# Nanobody variants against the FAD assembly factor SdhE

Target, bacterial SdhE: MNIVLTKNEALVLFEFLSRFNESDKKELFEDQAEEKVLWDIEALLERQLSEPFRRNYSKIIKQAREQVRDEIE

Starting nanobody, numbered sequentially along the chain: QVQLQESGGGLVQAGGSLRLSCAASGYTSSISGNGWYRQAPGKEREFVAAIIRLGTTNYADSVKGRFTISRDNAKNTVYLQMNSLKPEDTAVYYCAARLAYDDLELYWGQGTQVTVSS

The two are predicted to dock like this:
Amino acid sequence: MNIVLTKNEALVLFEFLSRFNESDKKELFEDQAEEKVLWDIEALLERQLSEPFRRNYSKIIKQAREQVRDEIE
Amino acid sequence: QVQLQESGGGLVQAGGSLRLSCAASGYTSSISGNGWYRQAPGKEREFVAAIIRLGTTNYADSVKGRFTISRDNAKNTVYLQMNSLKPEDTAVYYCAARLAYDDLELYWGQGTQVTVSS
Repeated sequence: MNIVLTKNEALVLFEFLSRFNESDKKELFEDQAEEKVLWDIEALLERQLSEPFRRNYSKIIKQAREQVRDEIE
Repeated sequence: QVQLQESGGGLVQAGGSLRLSCAASGYTSSISGNGWYRQAPGKEREFVAAIIRLGTTNYADSVKGRFTISRDNAKNTVYLQMNSLKPEDTAVYYCAARLAYDDLELYWGQGTQVTVSS
């Protein structure tokens, strides 16, 4: 099965998973398989993205979040 | 704070090899990526190589196949093996680190000079 993300969606998801998977939030999981899938998705995204070590990465992420978010206030 | 110290720079003839090291100290548990940039006189600092938290490596096209980045997590040390060096590789090489939190900015070492003579 294939899932297609835009570049901006991939960036936003990657940054979230990088923070979340480093946290000790085992209580949020019903099963370790859920945690494994999140690590697997982070690794897949990491392999596809060249931006995470670029000097302007903070600006790239800020722009990606603005483009993905809902404008509902 | 994270502190980065480069070593291994020097003078080498074209075709030779050097290995740069970058030792990290301080709050190293938050590092999410490591890498190398370089800056030649009169040019902007340019990306060379990176190794990201889960082991993915990236290289600038100009160094692919010649340079290899690696990391020893137990020593908090990142290496850049530079082979088949060219005069165009002459630059100050800067170790850099990215932290995992919302900082997203690069932290820099002091730099080490690499000079490749023809």

Every structure and effect on binding described here was computed, not measured.

## S to R at position 32, G to M at position 33

This pair of CDR1 swaps was predicted to be deleterious relative to the starting design. Binder S32 had made no steady contact, and G33 only grazed target F53. The variant could not be placed reliably on the target, leaving the cause unclear.

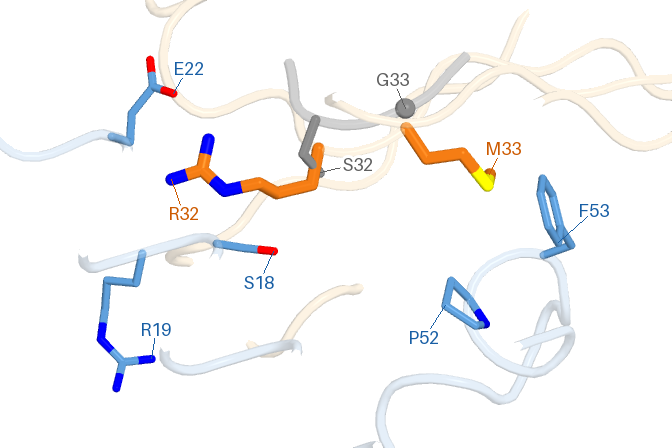
S to R at position 32 and G to M at position 33 near target S18 and F53, with old side chains gray, new ones orange and target residues blue. The close-ups each come from a single predicted structure, whose polar contacts are dashed; some don't hold up in repeat predictions, and the text doesn't count them.

## I to W at position 52, A to P at position 97

These swaps were expected to hurt badly, and no dependable complex emerged. In CDR2, binder I52 had packed against target E46 and F53, while A97 in CDR3 only brushed that phenylalanine. Tryptophan may have been too bulky, or proline may have distorted the loop.

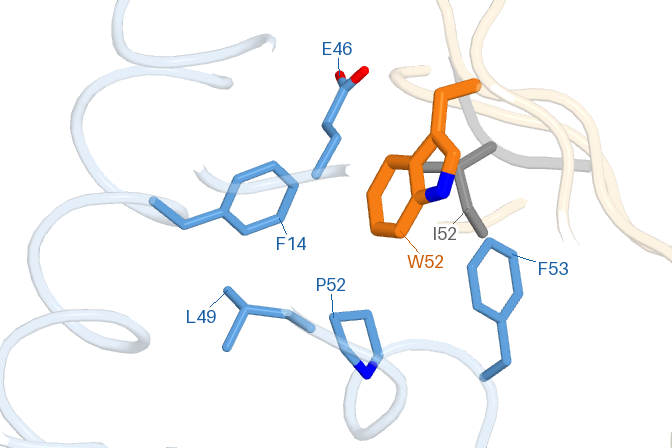
I to W at position 52, with target E46, P52 and F53.

## I to D at position 52, T to V at position 56

The variant came out far behind in the prediction, with an uncertain binding mode. Aspartate put a negative charge where binder I52 had met target E46 and F53. Valine lacked the hydroxyl with which binder T56, also in CDR2, had hydrogen-bonded to target E46. Either swap could have been responsible.

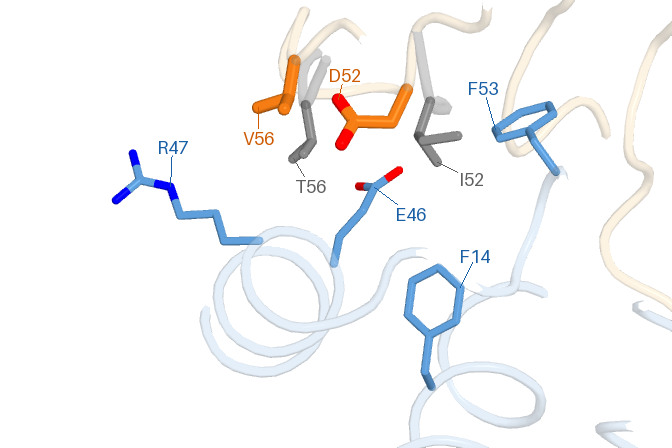
I to D at position 52 and T to V at position 56, with target E46, R47 and F53.

## G to S at position 33, I to S at position 52

The two serines were predicted to destabilize the complex greatly, and its geometry was unresolved. Binder G33 had offered little contact, so losing the nonpolar bulk of I52 against target E46 and F53 was a plausible cause, though not an isolated one.

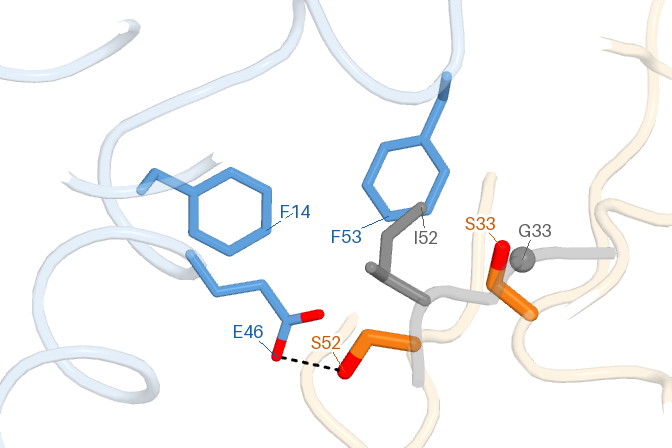
G to S at position 33 and I to S at position 52, with target E46 and F53.

## R to H at position 98, D to T at position 102

These CDR3 swaps were expected to hurt. Binder R98 had hydrogen-bonded to the backbone of target P52 and R54; the shorter histidine kept only the P52 bond and stopped packing on that proline. Binder position 102 made no steady contact either way. Elsewhere, binder L104 gained packing on target E15, but binder R53 lost its bond to the target S18 backbone.

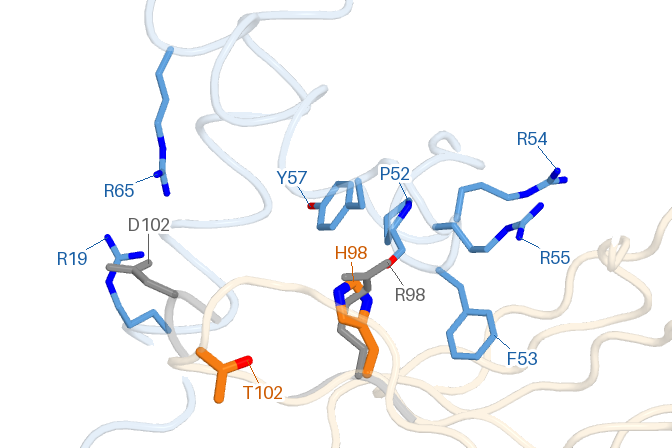
R to H at position 98 and D to T at position 102, with target P52, R54 and Y57.

## N to S at position 34, I to L at position 52

This combination was predicted to be neutral and was not kept. Binder position 34 in CDR1 only skimmed target F53 with either side chain. Leucine, similar to isoleucine in size and hydrophobicity, preserved the packing on target E46 and F53 and added P52.

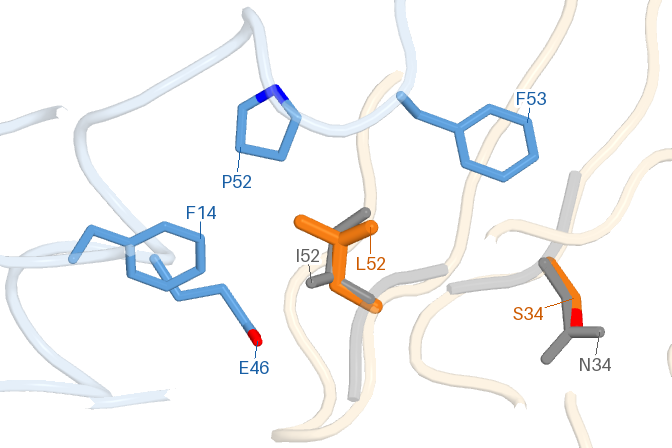
N to S at position 34 and I to L at position 52, with target E46, P52 and F53.

## A to V at position 50, L to D at position 106

The prediction put this variant far behind, without a trustworthy structure. Binder A50 in CDR2 and L106 in CDR3 had both packed on target F53, and L106 also on target R55. Valine may have crowded the aromatic ring, or aspartate may have replaced its nonpolar cover with an unwelcome charge.

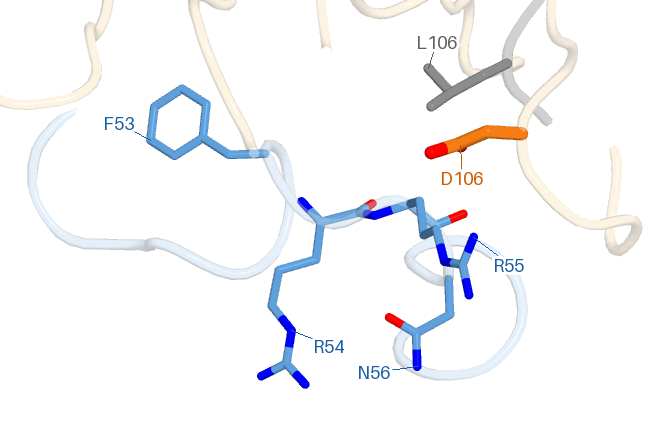
L to D at position 106, with target F53, R54 and R55.

## G to H at position 33, T to I at position 56

A strongly deleterious effect was predicted, and the nanobody found no reliable placement. Histidine added bulk where binder G33 had grazed target F53. Isoleucine, like valine earlier, could not reproduce the side-chain hydrogen bond from binder T56 to target E46, suggesting that the hydroxyl mattered.

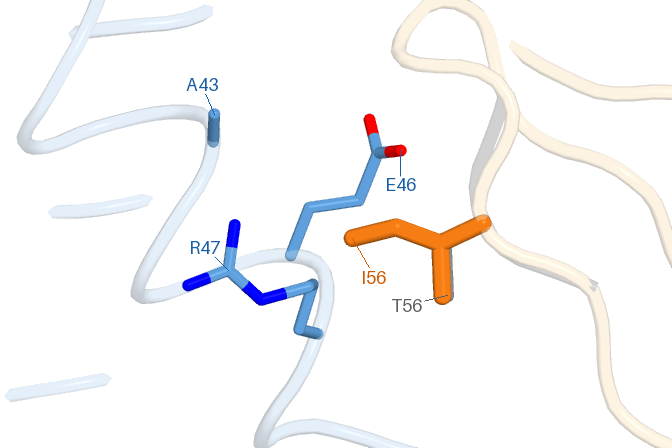
T to I at position 56 near target E46 and R47, with the variant laid onto the earlier design's pose.

## R to N at position 53, L to Q at position 104

These swaps were expected to hurt severely and gave no credible complex. In CDR2, binder R53 had formed salt bridges with target E22 and E42, which neutral asparagine could not do. In CDR3, polar glutamine replaced a leucine that had rested on target Y57, S58 and I61. The two effects could not be separated.

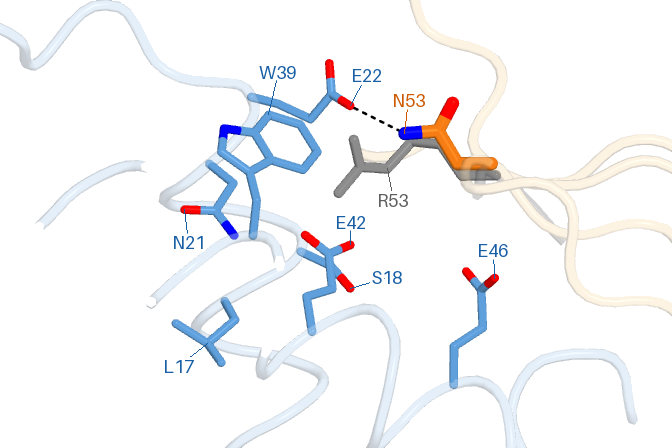
R to N at position 53, with target E22, W39 and E42.

## S to G at position 29, A to L at position 100

This variant came out far ahead in the prediction and became the running best. In CDR3, binder A100 had only brushed target R19, whereas the longer leucine packed on target S18 and E22. That added surface probably helped, although G29 in CDR1, without steady contacts before or after, may have acted through loop shape.

Binder R53 also shifted, trading its bond to the target S18 backbone and packing on E22 for packing on S18 and a backbone hydrogen bond to target E46. Binder I52 lost its packing on target F53.

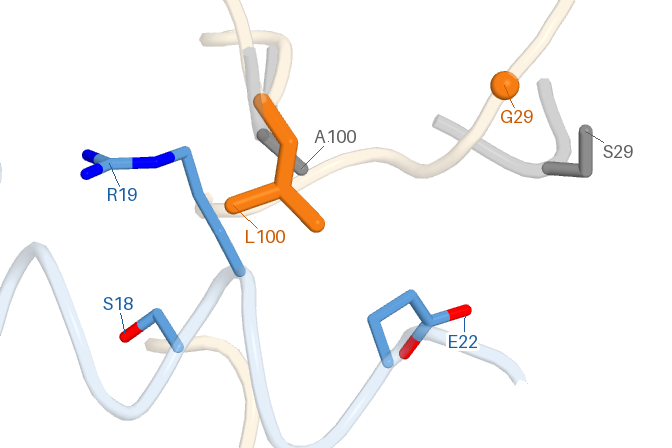
S to G at position 29 and A to L at position 100, with target S18, R19 and E22.

## S to G at position 30, S to R at position 32

Both CDR1 swaps together were predicted to be beneficial and were carried forward. Binder G30 gave up the serine's hydrogen bond and packing with target E22. Binder R32, however, reached much further than serine, forming a salt bridge with target E15, hydrogen-bonding to S18 and lying against F14 and Y57. The same arginine had been part of a losing pair earlier, so its value probably depended on the surrounding residues.

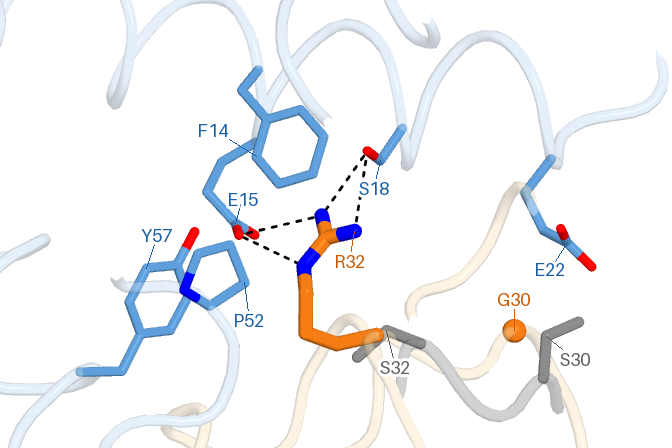
S to G at position 30 and S to R at position 32, with target F14, E15, S18 and Y57.

## I to L at position 52, N to E at position 58

The prediction showed essentially no change for these CDR2 swaps, and the running best stood. Binder L52 restored packing on target F53 while keeping E46 and P52. Binder N58 had lacked steady contacts, and glutamate merely skimmed target S50.

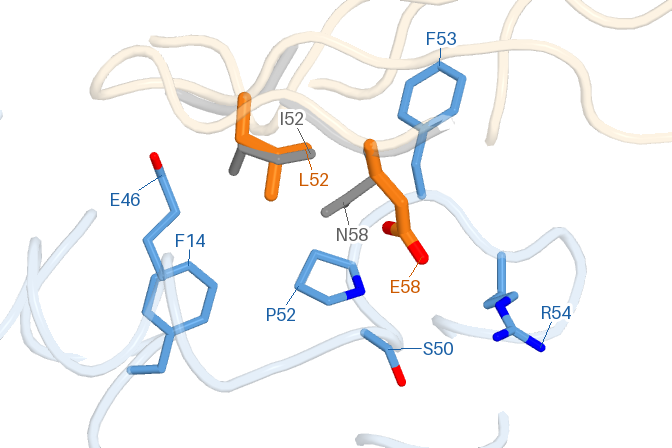
I to L at position 52 and N to E at position 58, with target S50, P52 and F53.

## G to R at position 35, E to D at position 105

Major destabilization was predicted, with no dependable binding geometry. Binder G35 in CDR1 had lain close to target F53, where arginine may not have fitted. In the starting design, E105 in CDR3 had hydrogen-bonded to target S58, a reach the shorter aspartate may have lacked.

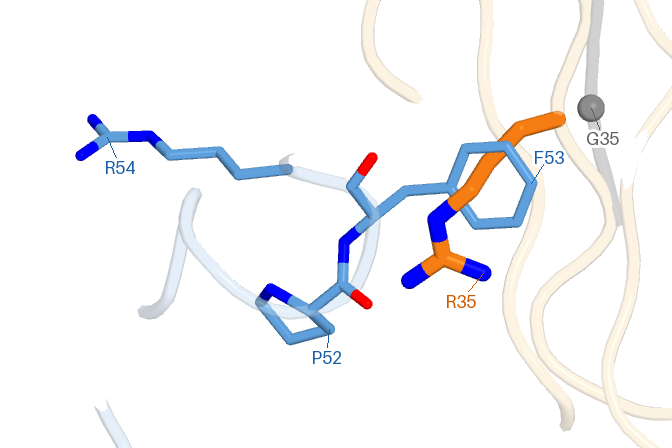
G to R at position 35 near target P52 and F53, with the variant laid onto the earlier design's pose.

## G to L at position 29, R to L at position 53

The two leucines were expected to hurt greatly, and the complex was left undefined. Binder G29 had no steady contact to lose, but leucine at position 53 could not form the salt bridges to target E22 and E42. As with asparagine, the missing charge was a likely contributor.

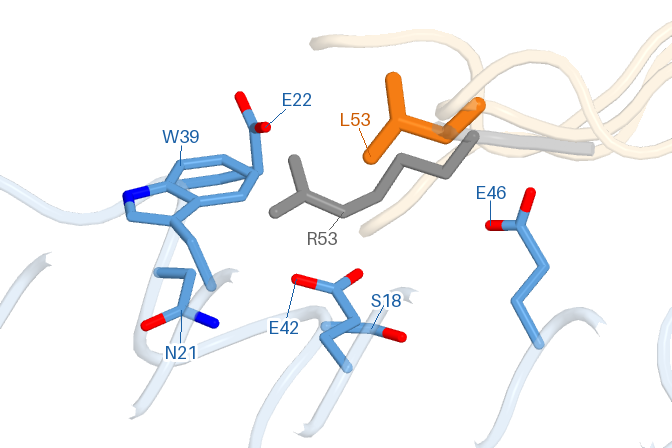
R to L at position 53, with target E22, W39 and E42.

## R to L at position 32, L to D at position 100

This pair fell far behind the running best in the prediction. Binder L32 kept packing on target F14 but lost the E15 salt bridge, the S18 hydrogen bond and the Y57 contact. Binder D100 gave up leucine's packing and hovered near target E15 and E22, where like charges probably repelled. Contacts regained by binder R45 and R53 did not compensate.

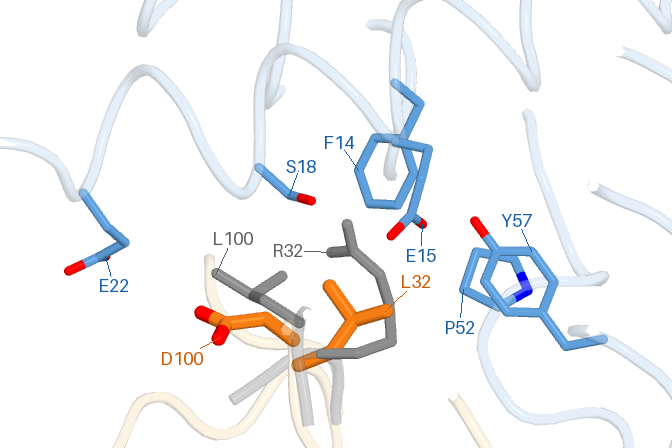
R to L at position 32 and L to D at position 100, with target F14, E15, S18 and E22.

## G to M at position 33, I to L at position 52

These swaps were predicted to stabilize the complex, giving a new running best. Binder L52 again added packing on target F53, while M33 only grazed target P52. Binder T56 and N58 also closed on target F53, and binder R98 gained a bond to the target R55 backbone, although framework Y37 lost its contacts with both target residues.

Because L52 had appeared in two neutral pairs, and M33 in a losing one, the gain may have come from their combined repacking in this background.

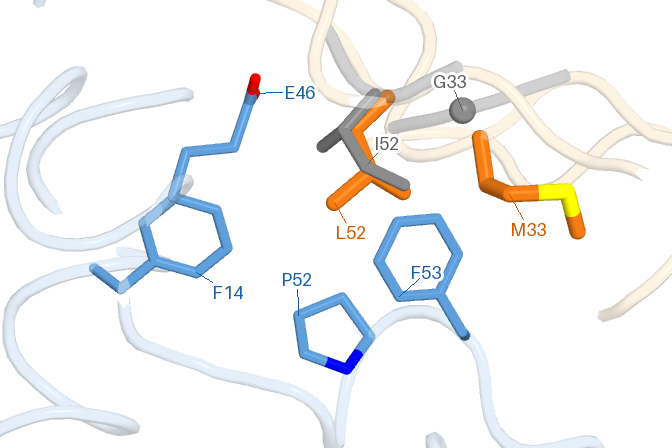
G to M at position 33 and I to L at position 52, with target E46, P52 and F53.

## N to W at position 58, D to Y at position 103

The variant came out behind in the prediction. Binder W58 extended the asparagine's packing on target F53 to L49 and S50, and Y103 in CDR3 kept the backbone hydrogen bond to target S58. Binder M33 and Y37 gained contacts with target F53, but L52 and T56 lost theirs. The large ring may have disturbed the fit, though the contacts did not settle this.

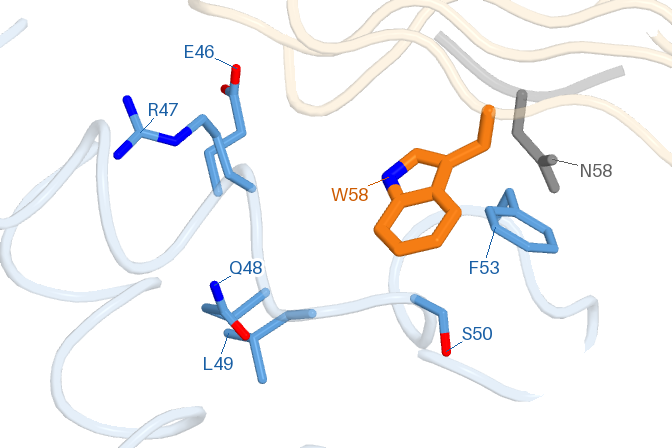
N to W at position 58, with target L49, S50 and F53.

## The final design and what SdhE asks of a binder

The best design carried G29, G30, R32, M33, L52 and L100. It was predicted to be far ahead of the start, with a confidently modelled interface.

Final sequence: QVQLQESGGGLVQAGGSLRLSCAASGYTGGIRMNGWYRQAPGKEREFVAAILRLGTTNYADSVKGRFTISRDNAKNTVYLQMNSLKPEDTAVYYCAARLLYDDLELYWGQGTQVTVSS

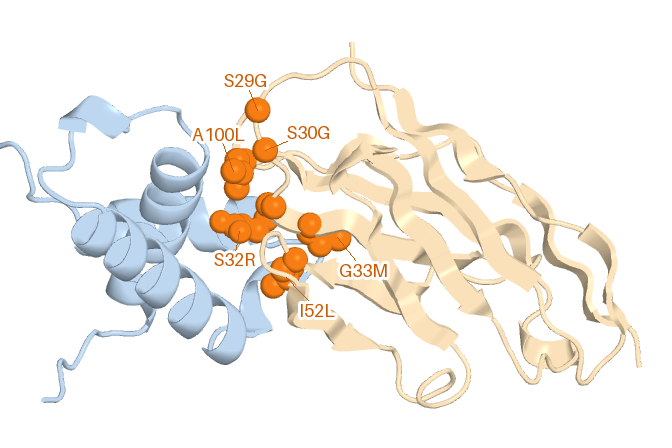
The final complex, with the target pale blue, the binder pale orange and side chains that differ from the start as orange spheres.

The predictions favored arginine at binder positions 32 and 53, facing target E15 and the E22/E42 pair, and at 98, reaching the backbone of the target R54–R55 loop. Medium-sized nonpolar side chains suited binder position 52 against target P52 and F53, position 100 against S18 and E22, and position 104 against Y57 and I61. The binder's CDR2 backbone and T56 hydroxyl held target E46, with binder L54 packed beside it on target W39 and A43.

The predictions disfavored variants that removed those arginines or that hydroxyl, put aspartate at binder position 52, 100 or 106, or placed tryptophan beside target F53. Since every swap was tested in a pair, these preferences remain inferences.